Q: A phenylalanine sits among leucines and charged residues on a helix of the target, a UspA domain-containing protein from Liquorilactobacillus vini. How does a nanobody fare against it?

The target sequence is: MMKENQPPQLLVCLSNSASNRQTLRLAADLAAGRQAKLSGIYISQSSTLVNDPGLLANFRLAEDLGMKITILYGTDRVHLLSEYAKQKKITTLIYERGYLKG

The starting nanobody is: QVQLVESGGGSVQAGGSLRLSCAASGSNFSNYNMGWFRQAPGKEREGVAALIPILGLTYYANSVKGRFTVSLDNAKNTVYLQMNSLKPEDTALYYCAATRHFSLDALNPDVYDYWGQGTQVTVSA

A model of the two together, with the target as the first chain:
Amino acid sequence: MMKENQPPQLLVCLSNSASNRQTLRLAADLAAGRQAKLSGIYISQSSTLVNDPGLLANFRLAEDLGMKITILYGTDRVHLLSEYAKQKKITTLIYERGYLKG
Amino acid sequence: QVQLVESGGGSVQAGGSLRLSCAASGSNFSNYNMGWFRQAPGKEREGVAALIPILGLTYYANSVKGRFTVSLDNAKNTVYLQMNSLKPEDTALYYCAATRHFSLDALNPDVYDYWGQGTQVTVSA
């Protein structure tokens, strides 16, 4: 039976806050230093269309840093994040202070 | 997994209108970026229109500007492509596509993970 080695899998949480910018840059620096795969996630708690310039700016930064961003919907952020991380075998979760209170 | 089913294709004379529908099952469309693509025989698949609901952004190919409108009905979990002032050049197999991955390159087929089987649109002169 053949098995593939996988690089470390870092996941950074996106938000619409200005402080998320620093978190995204730190995540990119950490991934480069560990030669890890870096992806981002945004968990939307709304099913309606949203035009949010702060969120757009953070999505643009994450894309410029080379992240592939996944969008999930739901009100239980911790549960969704936990299940996604298990499914994708995430080794490190990166988020700003207060993100999990939401 | 999300499954996508297109409908509304058909034959119409130039200048006519059609509305394509893309119904999703297995997931709520508001959690996806959506695109409409088309492929004429012998040509590569090209982006027609796209919607990024969470950012409120829509995109259109230059060739369909002012004629096509993409929209989402959350209650019906359905995305639409309203096609007005149709031209013979619009004849193609039209595909609905979806992804949970964000990209501002929303008309690039390579960024989409889920695809429908397509619906044929034929516009006669």

A: All structures and outcomes here are computed, not measured, and come from a prediction of each variant's interface. Numbering is sequential along each chain, with no antibody scheme.

Q: What does Asn31→Arg do in the nanobody's CDR1?

A: Asn31 has no dependable contacts, because the starting design cannot be placed reliably on the target. The modelled interaction is essentially unchanged. Placement remains uncertain, and the start stays the baseline.

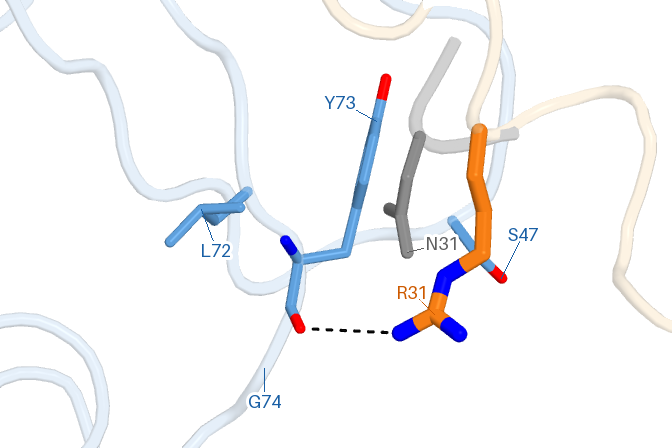
Asn31→Arg near target Leu72 and Tyr73, with the old side chain gray, the new one orange and target residues blue. These views use one predicted model apiece and draw its polar contacts as dashes; the text counts only contacts that most of the models share.

Q: What about Gly56→Ile in CDR2 with Ser103→Thr in CDR3?

A: Neither old residue has a known partner. The pair is computed to be unfavorable and is dropped. No clear binding mode emerges to explain why.

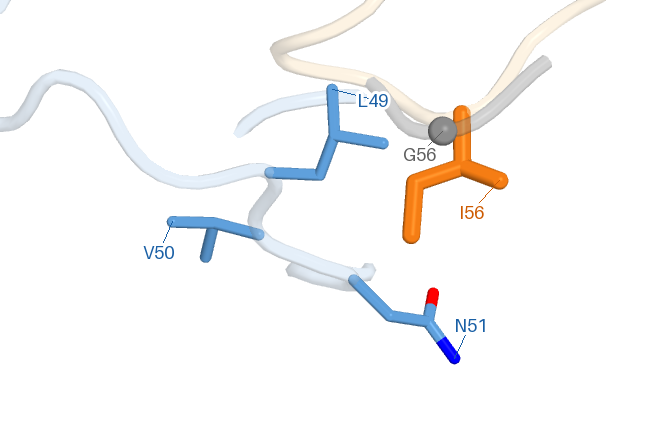
Gly56→Ile beside target Leu49, Val50 and Asn51.

Q: And Ile54→Leu in CDR2 with Leu104→Arg in CDR3?

A: Again there are no established contacts to lose. The modelled interaction gets stronger, and both edits enter the baseline. A defined pose appears, with Leu54 against target Tyr42 and Ile71. Arg104 forms salt bridges with target Glu63 and Asp64, despite the like charge of nearby Arg60, and its backbone hydrogen-bonds to Glu63. Hydrophobic fit and charge pairing may both help, but this round cannot separate them.

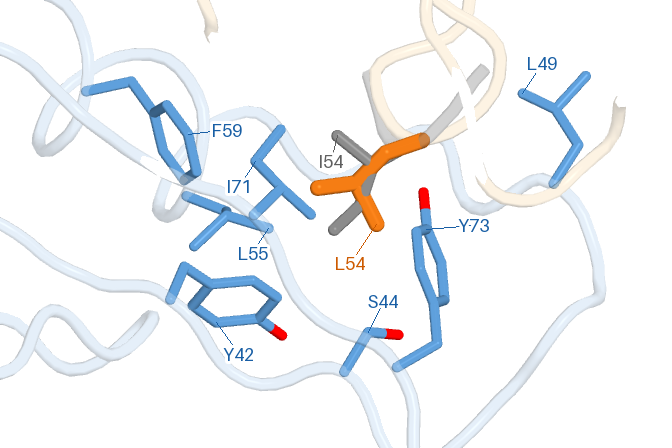
Ile54→Leu among target Tyr42, Phe59 and Ile71.

Q: What comes of Leu57→Ala in CDR2?

A: Leu57 only grazes target Leu56. Trimming it is predicted to weaken binding, so the leucine stays. The pose becomes uncertain, which such a light contact hardly explains.

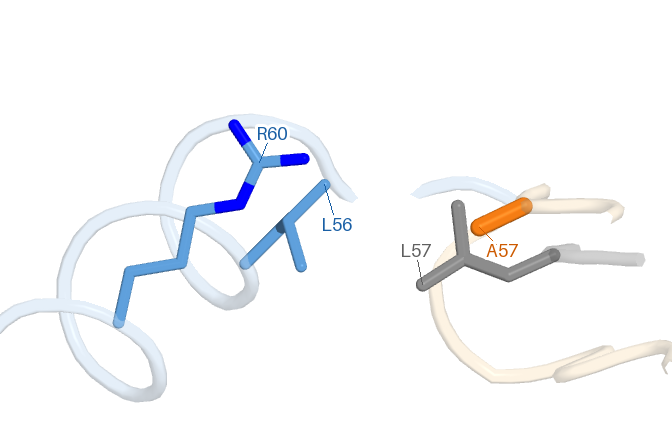
Leu57→Ala near target Leu56 and Arg60.

Q: How about Leu55→Gln in CDR2 with Arg104→Ser?

A: The nanobody's Leu55 rests on the target's helix at Leu55, Leu56 and Phe59, while Arg104 holds the salt bridges. The modelled interaction gets weaker, and the baseline stands. Gln55 keeps only Leu56 of those partners and gains a backbone hydrogen bond with target Val50. Ser104 still hydrogen-bonds to Glu63 but has no charge. Either the reduced packing or the missing salt bridges could be responsible.

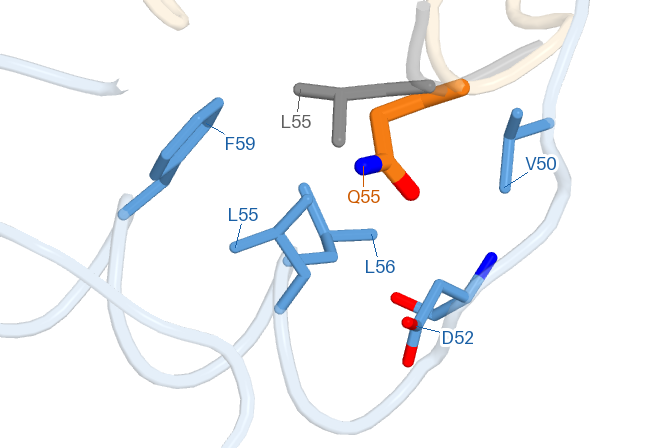
Leu55→Gln beside target Val50, Leu55, Leu56 and Phe59.

Q: And Leu54→Tyr with Leu55→Gly?

A: These leucines cover target Tyr42, Ile71 and the helix's hydrophobic face. The change is computed to be highly unfavorable and is discarded. No reliable pose survives, perhaps because tyrosine crowds one spot or glycine empties the other.

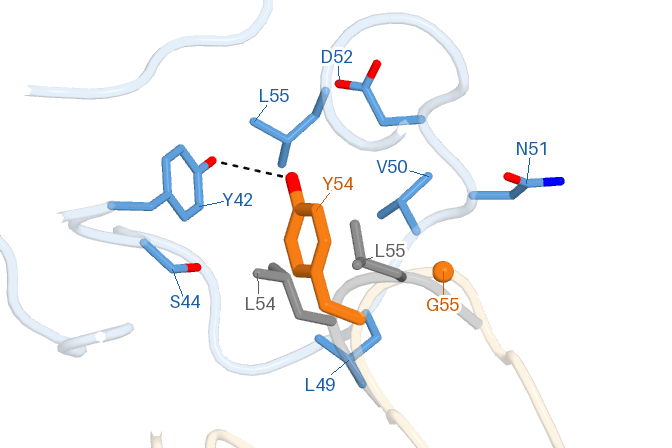
Leu54→Tyr and Leu55→Gly near target Tyr42, Val50 and Leu55.

Q: What happens with Leu57→Phe plus Phe102→Tyr in CDR3?

A: Leu57 brushes target Leu56, while Phe102 lies against target Phe59, Glu63 and Ile69 and pairs with Ile69's backbone. Predicted binding weakens, and neither edit is kept. The nanobody's placement turns uncertain. A hydroxyl may suit that largely nonpolar spot poorly, though Phe57 could equally be the cause.

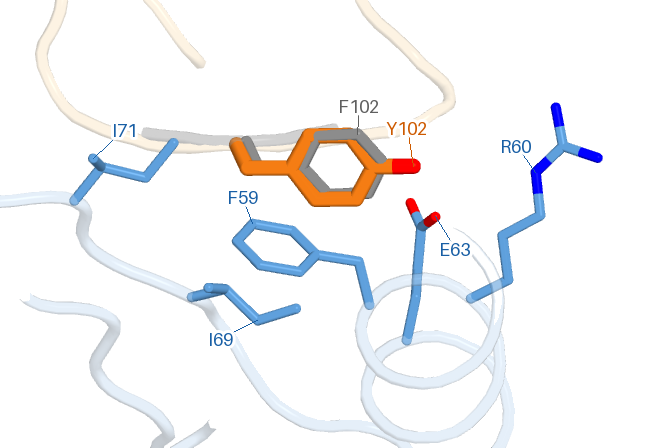
Phe102→Tyr among target Phe59, Glu63 and Ile69.

Q: What does Asn31→Arg do on the present baseline?

A: Asn31 now leans on target Tyr73. The modelled interaction gets much stronger, and Arg31 is carried forward. It keeps that contact and adds a hydrogen bond to Tyr73's backbone, while Leu54 takes over from the nanobody's Leu55 against target Phe59. The same edit made no difference earlier, so arginine's reach probably pays only once the other loops are seated.

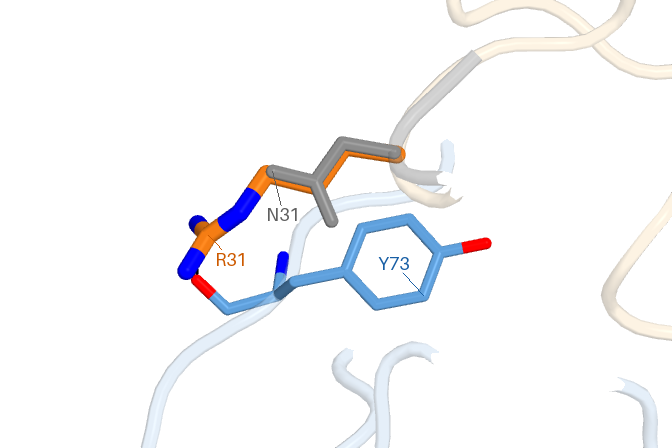
Asn31→Arg beside target Tyr73.

Q: What about Pro53→Asn with Leu54→Gln, both in CDR2?

A: Pro53 skims target Thr48 and Leu49, and Leu54 nestles among target Tyr42, Leu55, Phe59 and Ile71. The pair is predicted to weaken binding sharply and is set aside. The pose is no longer dependable, plausibly because an amide enters a hydrophobic pocket or the loop loses proline's rigidity.

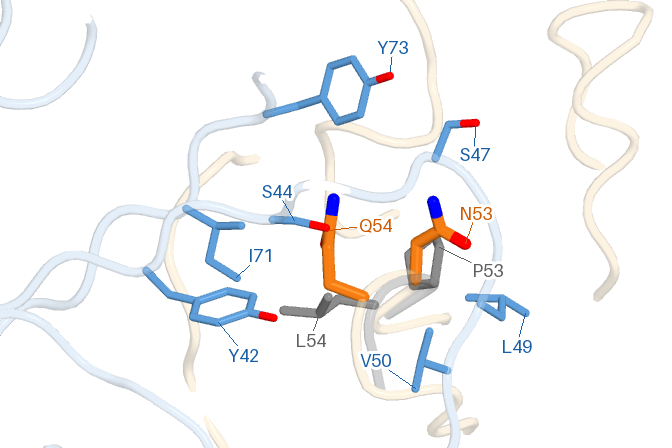
Leu54→Gln and Pro53→Asn near target Tyr42, Leu49 and Ile71.

Q: And Leu54→Ser alone?

A: It replaces the leucine in that same pocket. The modelled interaction gets far weaker, so Leu54 remains. Serine makes only glancing contact with target Tyr42, Ser44, Val50 and Ile71, and the nanobody's Arg100 slips off target Leu72. This isolated edit suggests that the pocket needs nonpolar bulk.

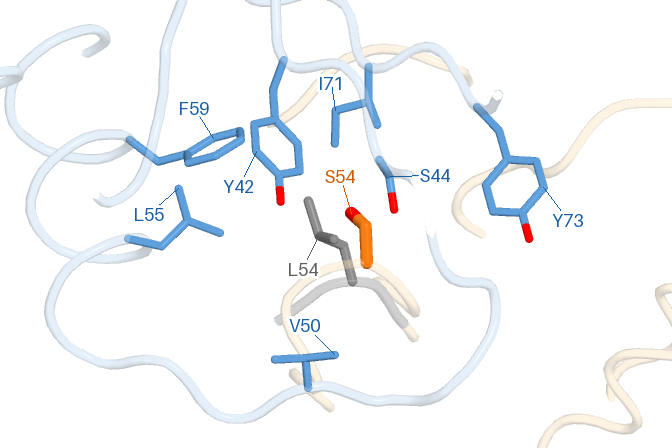
Leu54→Ser among target Tyr42, Ser44, Val50 and Ile71.

Q: How does Phe102→His fare?

A: Phe102 sits against target Phe59 and Ile69, bonded to the latter's backbone. Histidine is computed to be very unfavorable and is not adopted. The nanobody loses its defined placement, probably because a smaller, more polar ring covers this hydrophobic surface poorly.

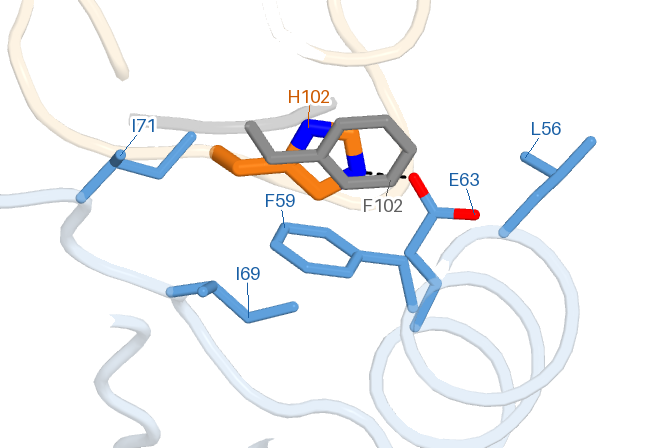
Phe102→His near target Phe59, Ile69 and Ile71.

Q: What about Phe102→Trp with Ala106→Gln, also in CDR3?

A: Phe102 has those same partners, and Ala106 has no lasting one. Together the edits are predicted to strengthen binding, and both join the baseline. Trp102 keeps the backbone bond and spreads across target Leu56, Phe59, Arg60, Glu63 and Ile69, while Arg104 gains a hydrogen bond to Arg60's backbone. The broader ring is the likelier cause, since Gln106 makes no persistent contact, but neither edit is tested alone.

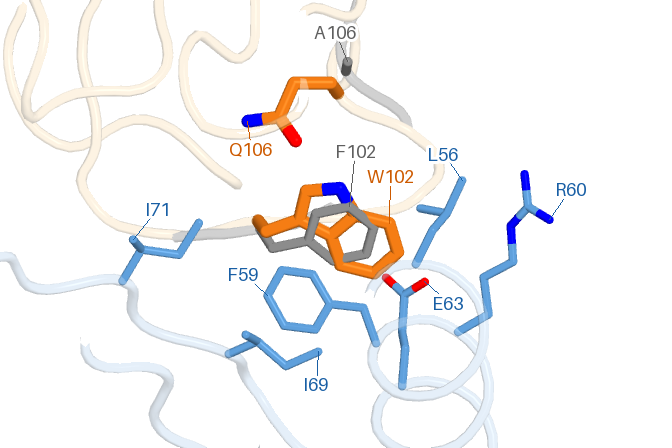
Phe102→Trp and Ala106→Gln, with target Leu56, Phe59, Arg60, Glu63 and Ile69.

Q: And Arg31→Pro, Leu55→Val and Gly56→Glu together?

A: Arg31 rests on target Tyr73, the nanobody's Leu55 meets target Leu55 and Phe59, and Gly56 grazes target Leu49. Modelled binding becomes much weaker, and the baseline holds. Pro31 hardly reaches Tyr73, Val55 leaves the helix for faint contacts around target Val50, and Glu56 finds no regular partner. Leu54 also loses target Tyr42 and Phe59. Shorter side chains at 31 and 55 may loosen the fit, though no single edit can be blamed.

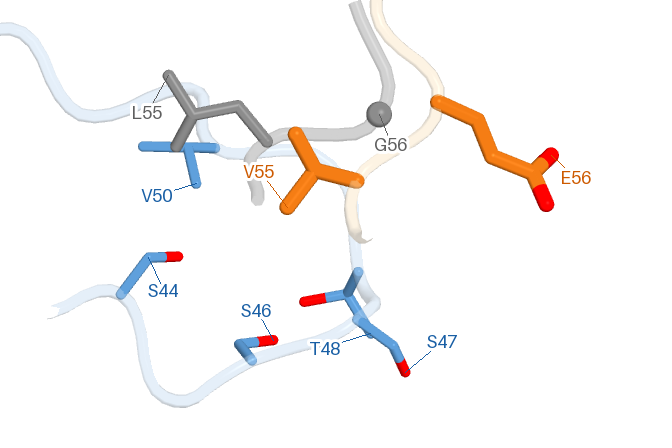
Leu55→Val and Gly56→Glu near target Ser44 and Val50, with the old binder laid onto the new pose.

Q: What does Ser103→His do?

A: Ser103 hydrogen-bonds to target Glu63. The swap is computed to be strongly unfavorable, so serine stays. His103 keeps the bond and even presses against Glu63, so the contacts do not account for the loss. The larger ring might strain the loop.

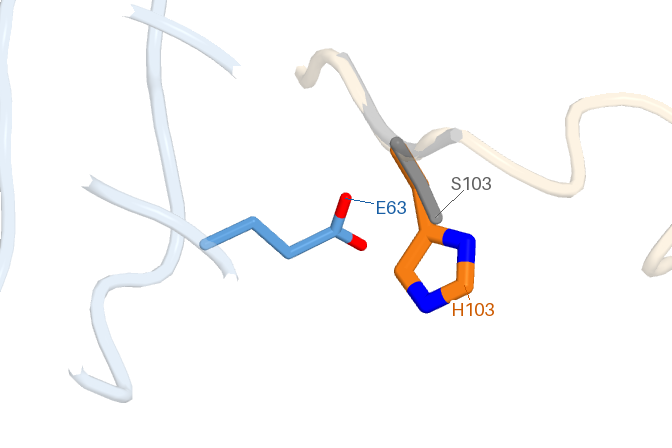
Ser103→His beside target Glu63.

Q: How about Arg31→Asn, Trp102→Phe and Arg104→Ser?

A: Arg31 touches target Tyr73, Trp102 spans the helix and Ile69, and Arg104 pairs with the acidic residues. The modelled interaction gets weaker, and all three edits are dropped. Asn31 still meets Tyr73, but Phe102 misses target Arg60 and Glu63, and Ser104 hydrogen-bonds to Glu63 without salt bridges. Lost coverage and charge probably contribute, in unknown shares.

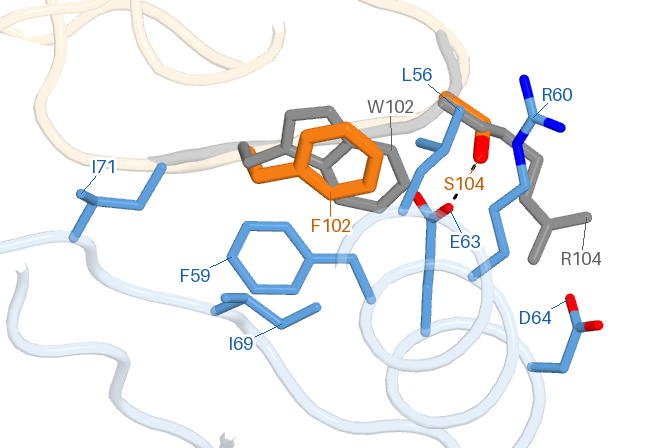
Trp102→Phe and Arg104→Ser near target Phe59, Arg60, Glu63 and Asp64.

Q: And Phe29→Ala in CDR1 with Ile52→Val and Leu55→Met in CDR2?

A: Phe29 and Ile52 make no sustained target contact, while the nanobody's Leu55 lies on target Leu55 and Phe59. The combination is computed to be favorable and becomes the baseline. Met55 adds target Leu56 to those partners, and Leu54 now reaches target Tyr73. Flexible methionine may follow the helix more closely, although Ala29 and Val52, still without lasting contacts, could help indirectly.

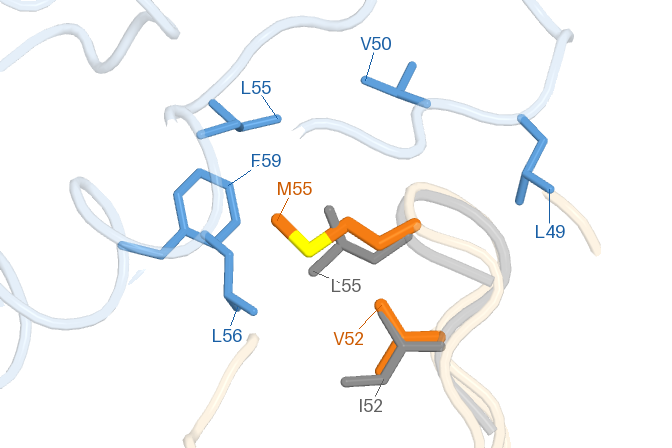
Leu55→Met and Ile52→Val, with target Leu55, Leu56 and Phe59.

Q: Which design comes out best overall?

A: That one, with a confidently modelled interface and much stronger predicted binding than the start. It carries Ala29, Arg31, Val52, Leu54, Met55, Trp102, Arg104 and Gln106.

Its sequence is: QVQLVESGGGSVQAGGSLRLSCAASGSNASRYNMGWFRQAPGKEREGVAALVPLMGLTYYANSVKGRFTVSLDNAKNTVYLQMNSLKPEDTALYYCAATRHWSRDQLNPDVYDYWGQGTQVTVSA

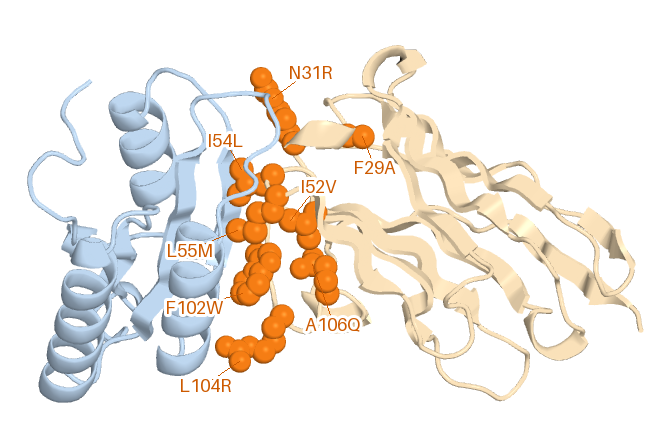
The final complex, with the target pale blue, the binder pale orange and side chains that differ from the start as orange spheres.

Q: What does this target want from a binder?

A: The predictions favor nonpolar cover around target Phe59. That means leucine at nanobody position 54, in the pocket by target Tyr42 and Ile71, a long hydrophobic residue such as methionine at 55, and a broad aromatic such as tryptophan at 102. Along the target's strand, CDR3 pairs backbones through Arg100 with Ile71 and Trp102 with Ile69, and His101 hydrogen-bonds to target Ile69 and Thr70, though positions 100 and 101 are never varied.

Around that core, they favor arginine at 31 against target Tyr73, a small serine at 103 for Glu63, and arginine at 104 for Glu63 and Asp64. They disfavor small or polar residues at 54 and 55, histidine at 102 or 103, and alanine at 57. Evidence for 55 and 104 comes only from combined edits, and whether any design really binds is unknown.